The target is a DNA binding HTH domain-containing protein from Bacteroidia, possibly just one domain of it.

Target sequence: MKYRTMNRKELAMELDISTSTLWRRMKKLDPVFLEHIKGHSLLLENEVKFIHENVEWRAKWEIGILDRK

Starting sequence of the minibinder: GEKELIRMMKSVVKDPYSKEGRKDLSRLARILMKEAGSDDLDEISRYYMKKFGKIMIKVYPDLSDKELKELMYDFFSALRNRVSLIFFERNQ

The two are predicted to dock like this:
């Protein structure tokens, strides 16, 4: 998947979630990462990638438990 | 060996972002990345979830299924985030 620089509103639209939902999910990310992006209006490609990888993990976890062998 | 992996797991479960927890979380993430032998986040995650799923059942026998499931989620989520962070730092 190719990632691009965007703001948080654009990222929420790409993830098909509200901005408030994105904010709530991002608060649970690794605090070292959160400190890196603190106060920045734009998220760079690698920051967008990190968020994509981790923000919807709970839903994948819940589905994966049902499919776990 | 396995005793040291369990010690690190217990440290992370207690508090993954305390001074001790952060050290053990990072060390555990790097060990598991090496053991999985993969650069793919999802492959690494499947590797350690299989390994620690069996371990956590043995270590926490008195937890209900719901309690164990949530403990596993917290632990595996912290690990996934840390593996992602290691990849992120390599690409800065």
């Amino acid at each position: 998947m190719k990632y691009r620089t965007m703001n948080r509103k654009e990222l929420a639209m790409e993830l098909d979630i509200s901005t408030s939902t994105l904010w709530r999910r991002m608060k649970k990310l690794d605090p070292v990462f959160l400190e890196h992006i603190k106060g920045h209006s734009l998220l760079l490609e690698n920051e967008v990638k990190f968020i994509h990888e981790n923000v919807e993990w709970r839903a994948k976890w819940e589905i994966g438990i049902l499919d776990r062998k | 060996g396995e005793k040291e992996l369990i010690r690190m797991m217990k440290s992370v479960v207690k508090d993954p972002y305390s001074k001790e927890g952060r050290k053990d979380l990072s060390r555990l993430a790097r060990i598991l990345m090496k053991e999985a032998g993969s650069d793919d986040l999802d492959e690494i995650s499947r590797y350690y979830m299989k390994k620690f799923g069996k371990i956590m059942i043995k270590v926490y026998p008195d937890l209900s299924d719901k309690e164990l499931k949530e403990l596993m989620y917290d632990f595996f989520s912290a690990l996934r985030n840390r593996v992602s962070l290691i990849f992120f730092e390599r690409n800065q």

All structures and binding outcomes here are computed predictions, not laboratory measurements.

Problem: In step 1, the starting binder receives p.Tyr17Lys + p.Tyr73Asp + p.Ser84Gly. True or false: the variant and the starting design are predicted to bind about equally?

Solution: False; predicted binding is far worse, and the start remains the best design so far. Originally, the binder's loop residue Tyr17 rests on target Asp30 and Pro31. On binder helix 4, Tyr73 lies against target Trp57, Arg58 and Trp61, while Ser84 meets target Phe50 and hydrogen-bonds to Glu53 and Asn54. The variant cannot be placed reliably, and no single substitution can be blamed.

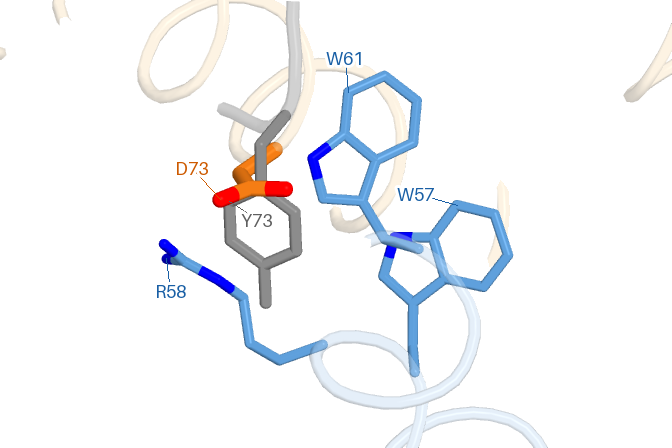
Close-up of p.Tyr73Asp laid onto the earlier design's pose, with the old side chain gray, the new one orange, and target Trp57, Arg58 and Trp61 blue. Throughout, dashed lines are the polar contacts of just the one model drawn; the text goes by what most predictions agree on, which may be fewer bonds.

Problem: Does step 2, p.Asn81Pro + p.Arg82Lys on helix 4, improve complementarity with the target?

Solution: No, predicted binding worsens greatly, and both are discarded. Binder Asn81 normally nestles against target Leu29, Asp30 and Asn54, hydrogen-bonding to the Asp30 backbone and to Asn54, while binder Arg82 forms a salt bridge with Asp30. No dependable pose emerges for the variant. Proline, which lacks the amide side chain and disrupts helices, is the likelier culprit, since lysine keeps the charge.

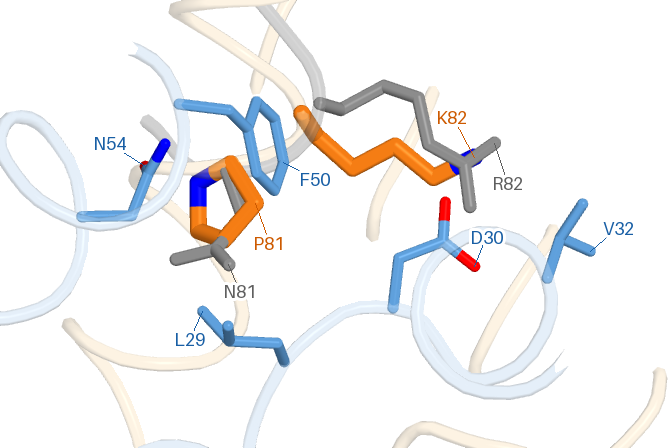
The substitutions p.Asn81Pro + p.Arg82Lys near target Leu29, Asp30 and Asn54.

Problem: Does step 3, p.Tyr17Lys + p.Lys69Glu, leave binding intact?

Solution: No, it severely impairs predicted binding, so the start stands. Binder Lys17 makes no lasting contact where tyrosine covered target Asp30 and Pro31. On helix 4, binder position 69 moves from target Trp61 to Ile65. Losing a flat ring against proline could be costly, though the two effects are not separated.

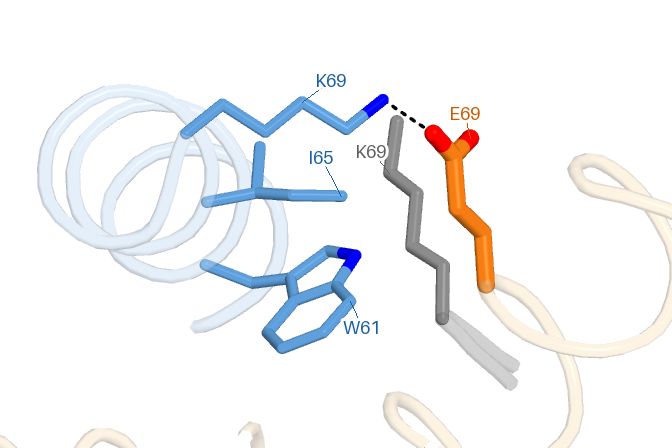
The binder's p.Lys69Glu near target Trp61, Ile65 and Lys69.

Problem: After step 4, p.Tyr73Asp alone, does the binder hold the target more or less avidly?

Solution: More avidly, the prediction says, and this becomes the best design so far. Binder Asp73 gives up tyrosine's packing on target Trp57, Arg58 and Trp61 and only grazes Ala59. The salt bridge from binder Glu70 to target Arg58 also goes. In exchange, binder Met49 reaches target Ala59, and binder Ile57 and the Pro61 backbone engage target Arg68. Removing the bulky ring may let this end of the interface settle differently.

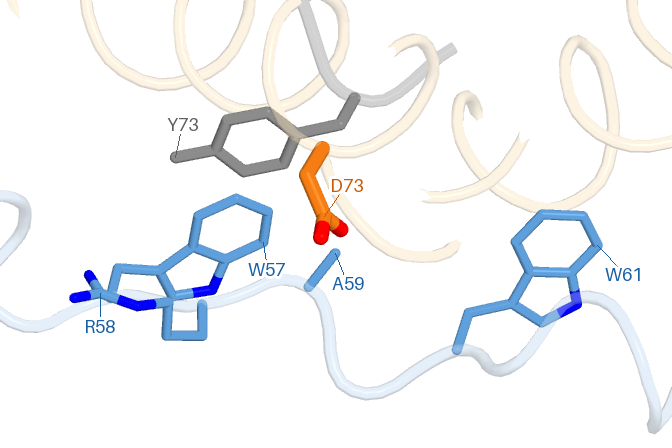
The substitution p.Tyr73Asp beside target Trp57, Arg58, Ala59 and Trp61.

Problem: How would you characterise the impact of step 5, p.Leu68Gln on helix 4, on the bound state?

Solution: The modelled bound state is about as stable as before, and the substitution is not kept. Binder Leu68 leans on target Arg68, whereas glutamine finds no regular partner. Binder Ile57 and the backbones of Pro61 and Leu63 also let go of that arginine. These contacts near the target's tail therefore seem dispensable, and probably do not explain the gain in step 4.

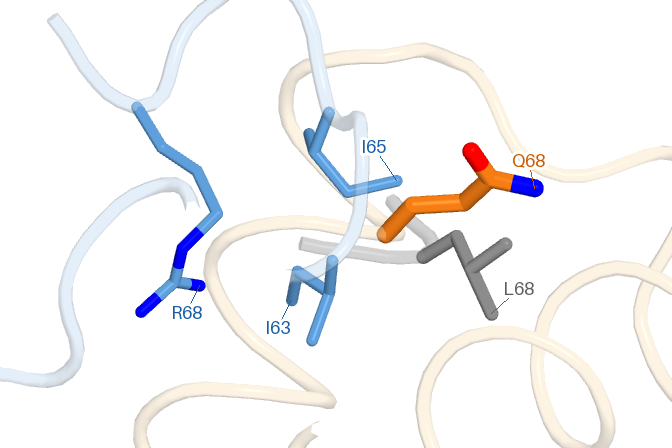
The substitution p.Leu68Gln near target Ile63, Ile65 and Arg68.

Problem: Step 6 makes p.Ser26Thr + p.Lys69Glu. True or false: this variant and the best design so far are predicted to bind about equally?

Solution: False; the variant is predicted to bind better, and both substitutions are carried forward. Binder position 26, on helix 2, has no persistent target contact with either side chain. Binder Lys69 only brushes target Glu62, whereas Glu69 rests against Leu66. These contacts say little about the cause of the gain. Still, Glu69 is tolerated here, which casts suspicion on Lys17 in step 3.

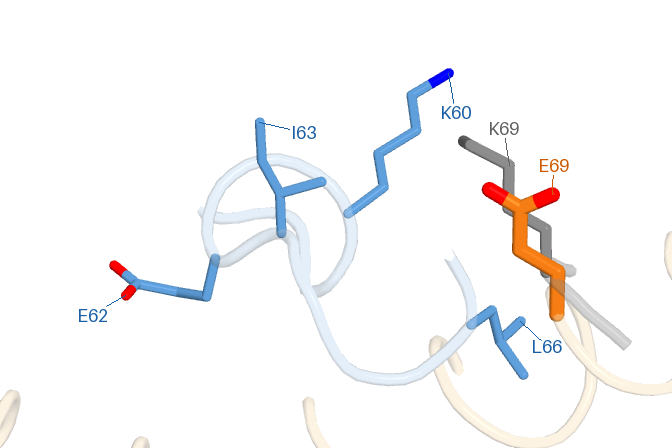
The substitution p.Lys69Glu near target Lys60, Glu62, Ile63 and Leu66.

Problem: Does step 7, p.Leu41Lys + p.Glu69Leu + p.Arg82Lys, improve complementarity with the target?

Solution: No, predicted binding falls sharply, and the step 6 design stays. On helix 3, binder Leu41 lies against target Glu53; lysine forms a salt bridge there but also approaches the like charge of target Lys49. Binder Leu69 adds target Trp61 to its Leu66 contact, and Lys82 preserves the bridge to target Asp30. Meanwhile, binder Tyr17 slips off Asp30 and Phe76 off target Ala59. Charge repulsion may contribute, but it is not isolated.

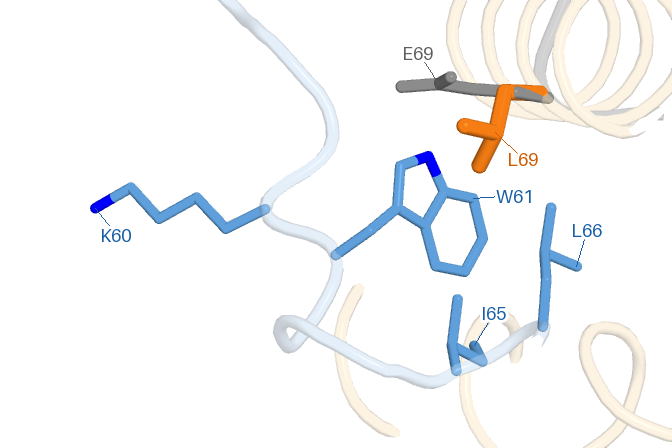
The substitution p.Glu69Leu near target Trp61, Ile65 and Leu66.

Problem: Does step 8, p.Pro61Ser in a binder loop, leave binding intact?

Solution: Yes, predicted binding is essentially untouched, and the best design so far keeps its proline. Neither side chain stays in contact with the target, which probably explains the tolerance. A hydrogen bond appears between binder Gln92 and target His36, without evident benefit.

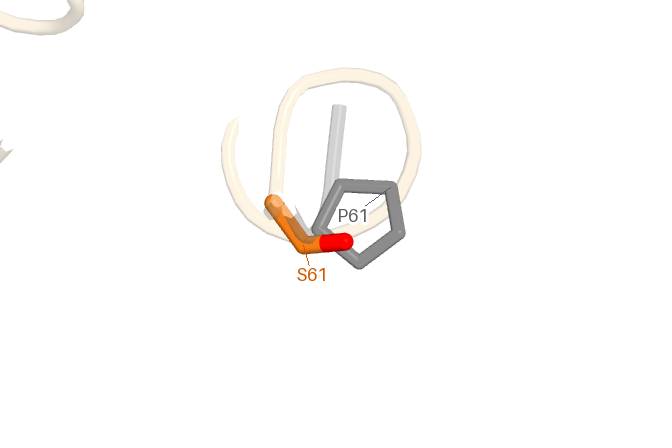
The substitution p.Pro61Ser, with no target residue close enough to show.

Problem: After step 9, p.Asp65Ile on helix 4, does the binder hold the target more or less avidly?

Solution: Apparently neither; predicted binding looks unchanged, and the substitution is not adopted. Binder position 65 has no consistent target partner as either aspartate or isoleucine, so the added hydrophobic surface presumably has nothing to cover. Binder Met72 loses its contact with target Ile65 at little apparent cost.

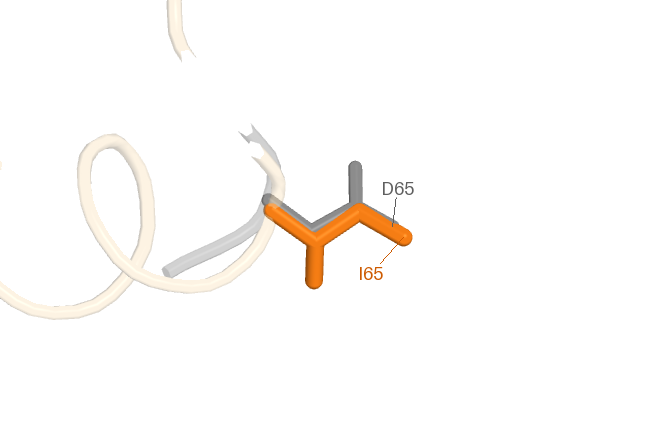
The substitution p.Asp65Ile, with no target residue near enough to be drawn.

Problem: How would you characterise the impact of step 10, p.Tyr17Asp + p.Met72Ala + p.Asp73Tyr, on the bound state?

Solution: The modelled bound state is strongly destabilised, and the set is dropped. Binder Asp17 merely grazes target Pro31 and puts a negative charge where tyrosine lay on target Asp30. Shortening binder Met72 to alanine trades target Ile65 for Leu66. Binder Asp73, which in the best design so far hydrogen-bonds to the target's Ala59 backbone, gives way to a ring against Trp57, Arg58 and Trp61. Any of the three could contribute.

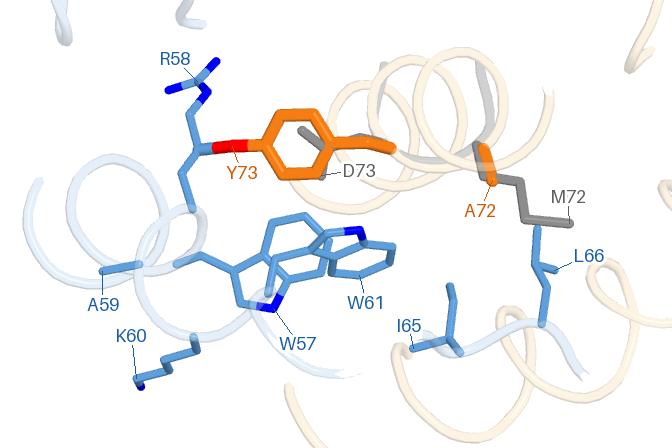
The substitutions p.Asp73Tyr + p.Met72Ala near target Trp57, Arg58, Ala59, Trp61, Ile65 and Leu66.

Problem: Step 11 makes p.Arg46Tyr + p.Phe76Asp + p.Leu85Val. True or false: this variant and the best design so far are predicted to bind about equally?

Solution: False; the variant is predicted to bind far worse and is set aside. On helix 3, binder position 46 goes from skimming target Glu62 to lying on Trp61. On helix 4, Asp76 hydrogen-bonds to target Trp61 but abandons phenylalanine's packing on Trp57. Binder Val85 retains target Val32 and meets Asp30 and Phe50, but loses Phe33. The pose shifts, and binder Tyr17, Leu41 and Met49 lose contacts. Shrinking two hydrophobic side chains plausibly outweighs the new interactions.

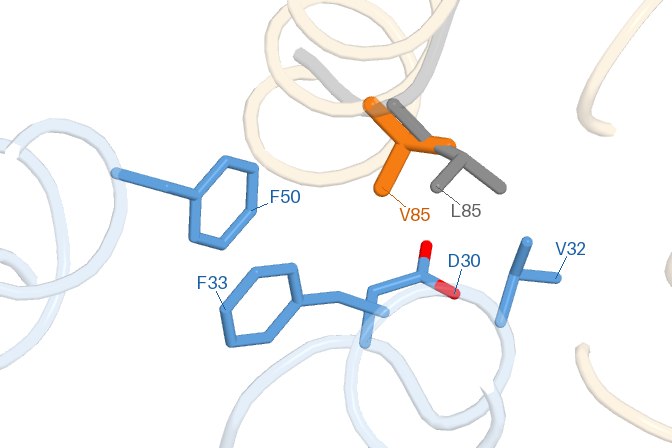
The substitution p.Leu85Val among target Asp30, Val32, Phe33 and Phe50.

Problem: Does step 12, p.Asn81Ser, improve complementarity with the target?

Solution: No, predicted binding deteriorates greatly, so asparagine stays. Binder Ser81 still hydrogen-bonds to the target's Asp30 backbone but no longer fills the space against Leu29, Asp30 and Asn54. Binder Ser77 also leaves target Trp57. This lone substitution suggests that the hydrogen bond is not enough and that asparagine's fit matters too.

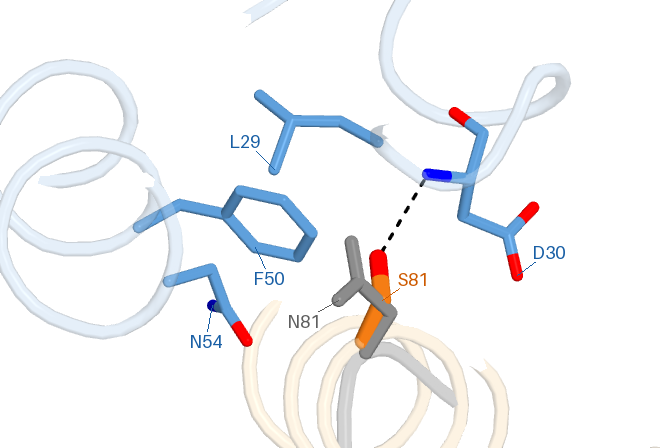
The substitution p.Asn81Ser beside target Leu29, Asp30, Phe50 and Asn54.

Problem: Does step 13, p.Met49Phe + p.Met72Tyr + p.Asn91Tyr, leave binding intact?

Solution: No, it impairs predicted binding, and none is retained. On helix 3, binder Phe49 touches the same target residues as methionine: Trp57, Ala59, Glu62 and Ile65. Binder Tyr72 moves from target Ile65 to Ile63 and Leu66, while position 91 only skims target Asn46 either way. Binder Phe76 loses target Ala59. Rigid rings may fit less comfortably here than flexible methionines, though the contacts show no clear cause.

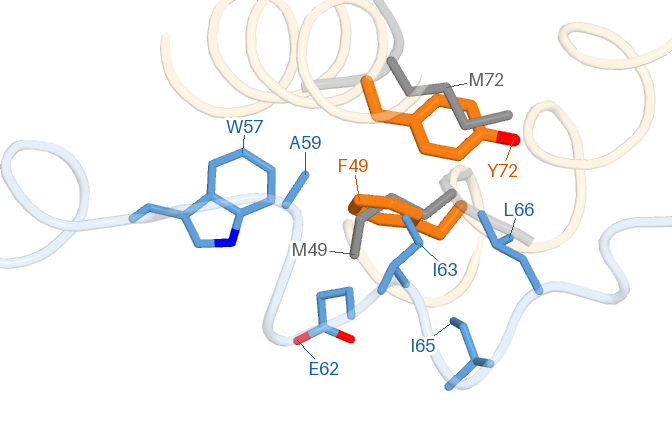
The substitutions p.Met49Phe + p.Met72Tyr near target Trp57, Ala59, Glu62, Ile63, Ile65 and Leu66.

Problem: After step 14, p.Asn81Arg, does the binder hold the target more or less avidly?

Solution: Much less avidly, by the prediction, and the substitution is rejected. The snug seat of binder Asn81 against target Leu29, Asp30 and Asn54 gives way to no trustworthy pose at all. Although Asp30 offers an opposite charge, arginine is probably too long. Taken with serine's result, this suggests a site selective for size and shape.

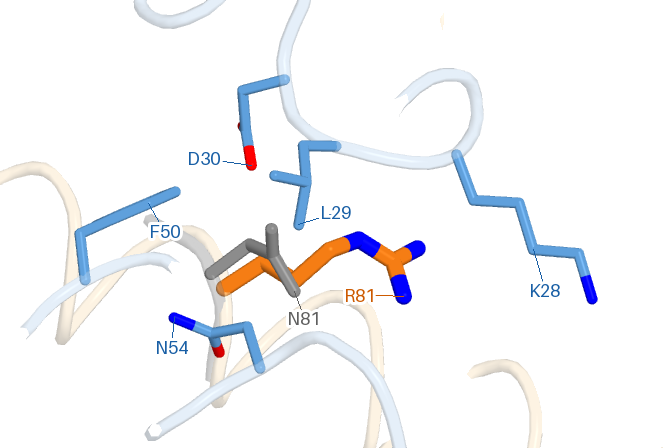
The substitution p.Asn81Arg near target Lys28, Leu29, Asp30 and Asn54.

Problem: How would you characterise the impact of step 15, p.Asp73Tyr alone, on the bound state?

Solution: The modelled bound state is destabilised, so the step 6 design stands. Binder Tyr73 regains target Trp57, Arg58 and Trp61 but sacrifices the hydrogen bond to the Ala59 backbone. Binder Met49 and Phe76 also leave Ala59, and binder Arg80 comes near the like-charged target Lys60. This agrees with step 4. The loss is milder than in step 10, implicating Asp17, Ala72 or both in that result.

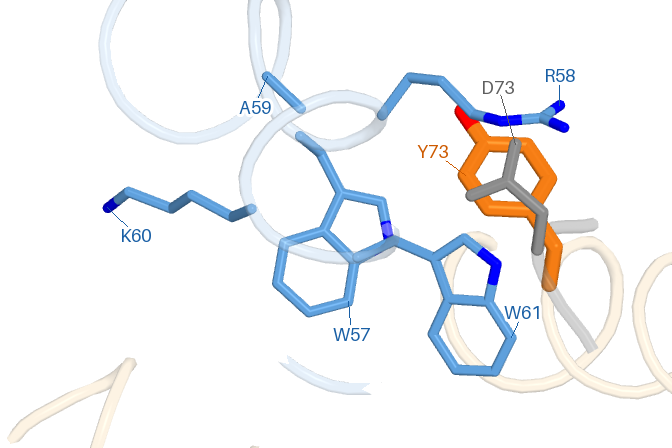
The substitution p.Asp73Tyr beside target Trp57, Arg58, Ala59, Lys60 and Trp61.

Problem: Step 16 makes p.Ser84Trp + p.Phe88Thr. True or false: this variant and the best design so far are predicted to bind about equally?

Solution: False; predicted binding is far worse, and both are discarded. Binder Ser84 fits against target Phe50 and hydrogen-bonds to Asn54. One helical turn on, Phe88 sits among target Phe33, His36, Asn46 and Glu47. The variant has no reliable placement. Tryptophan may crowd a tight spot, threonine may leave a hollow, or both.

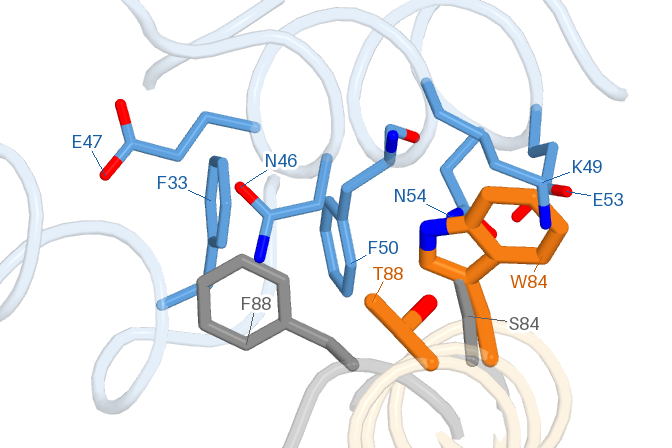
The substitutions p.Ser84Trp + p.Phe88Thr laid onto the earlier design's pose, near target Phe33, Asn46, Glu47, Phe50 and Asn54.

Problem: Does step 17, p.Tyr17Glu + p.Arg80Ile + p.Arg82Ser, improve complementarity with the target?

Solution: No, predicted binding worsens drastically, and nothing is kept. Before the change, binder Tyr17 covers target Asp30 and Pro31, Arg80 lies along target Trp57 and hydrogen-bonds to the Glu53 backbone, and Arg82 pairs with Asp30. Afterwards, the pose is too uncertain to read. Removing two positive charges and adding a negative one probably suits these acidic neighbours poorly.

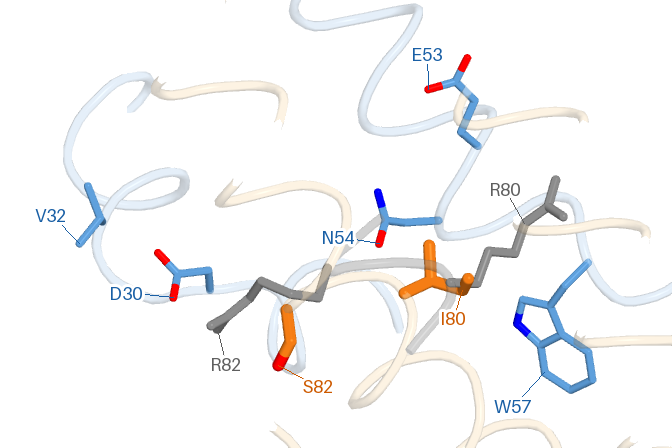
The substitutions p.Arg80Ile + p.Arg82Ser near target Asp30, Glu53 and Trp57.

Problem: Does step 18, p.Ser45Thr + p.Asp73Leu + p.Glu89Leu, leave binding intact?

Solution: Yes, and it improves predicted binding, giving a new best design so far. On helix 3, binder Thr45 reaches target Trp57, where serine had no stable contact. Binder Leu73 trades the Ala59 backbone hydrogen bond for packing on target Trp57, Arg58 and Trp61. Binder position 89 loses its faint touch on target Val32. The pose shifts, bringing binder Met49 and Glu69 onto Trp61 and giving Glu69 a salt bridge with target Arg68. Leucine meets the same residues that tyrosine did and may fit them better with less bulk, but the credit belongs to the set.

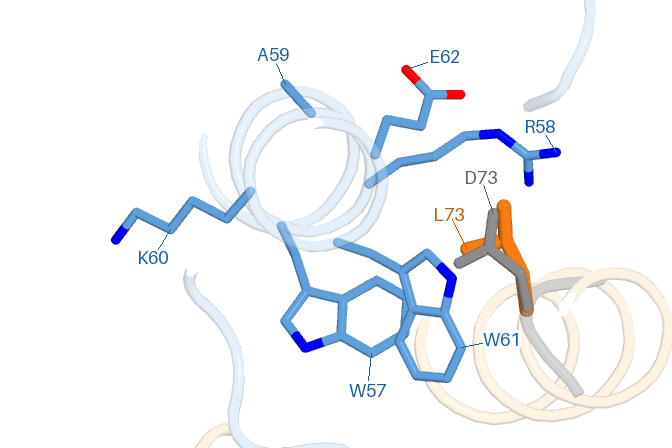
The substitution p.Asp73Leu beside target Trp57, Arg58, Ala59 and Trp61.

Problem: After step 19, p.Tyr17Met + p.Asn81His + p.Arg82Tyr, does the binder hold the target more or less avidly?

Solution: Much less avidly, in the model, and the step 18 design stays. Binder Met17 does not hold tyrosine's place on target Asp30 and Pro31. Binder His81 keeps target Leu29 and a hydrogen bond to Asn54, and meets Phe50, but loses Asp30. Binder Tyr82 only grazes Asp30 where arginine formed a salt bridge, and Leu85 comes off target Val32 and Phe33. All three substitutions loosen the hold on Asp30, a likely reason for the loss.

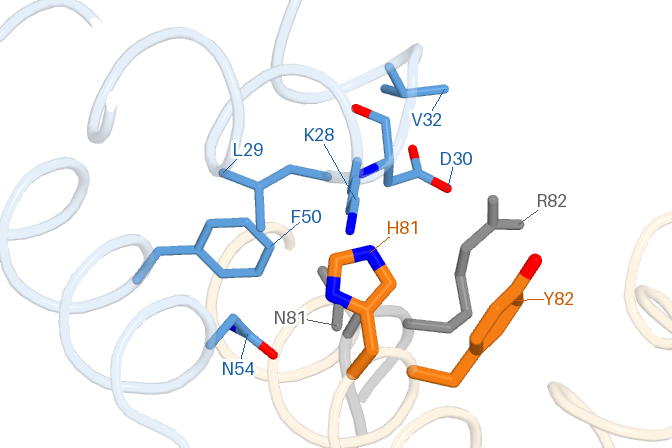
The substitutions p.Asn81His + p.Arg82Tyr near target Leu29, Asp30, Val32, Phe50 and Asn54.

The best design overall comes from step 18 and differs from the start by p.Ser26Thr + p.Ser45Thr + p.Lys69Glu + p.Tyr73Leu + p.Glu89Leu. It is predicted to bind far better than the start, with a confidently modelled interface.

Final sequence: GEKELIRMMKSVVKDPYSKEGRKDLTRLARILMKEAGSDDLDEITRYYMKKFGKIMIKVYPDLSDKELEELMLDFFSALRNRVSLIFFLRNQ

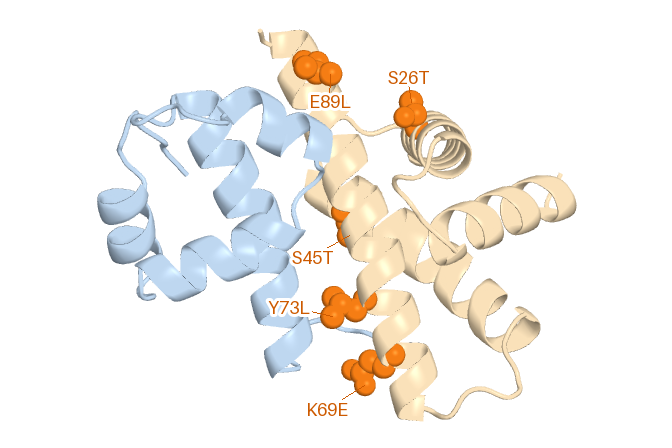
The whole final complex, with the target pale blue, the binder pale orange, and side chains that differ from the start as orange spheres.

The predictions favor a binder whose helix 4 spans two regions of the target. Around target Asp30 and Asn54, they favor a compact amide at binder position 81, where both serine and arginine are costly on their own. Evidence from combined substitutions supports keeping the binder's aromatic Tyr17 over target Pro31, positive Arg82 beside Asp30, small polar Ser84 against Phe50 and Asn54, and hydrophobic Leu85 and Phe88 against Phe33 and its neighbours.

Around target Trp57 and Trp61, the predictions favor nonpolar packing from binder Thr45, Met49, Met72, Leu73 and Phe76, with something smaller than tyrosine at position 73. Polar contacts border this patch: binder Arg80 reaches the target's Glu53 backbone, Asp74 and Ser77 engage target Arg58, and Glu69 pairs with target Arg68.

The predictions argue against replacing binder Asn81 or restoring Tyr73. Less directly, they discourage losing the ring at position 17, shrinking Phe76, Leu85 or Phe88, crowding position 84, and putting lysine at position 41 near target Lys49. The substitutions tried at binder positions 61, 65 and 68 make little predicted difference.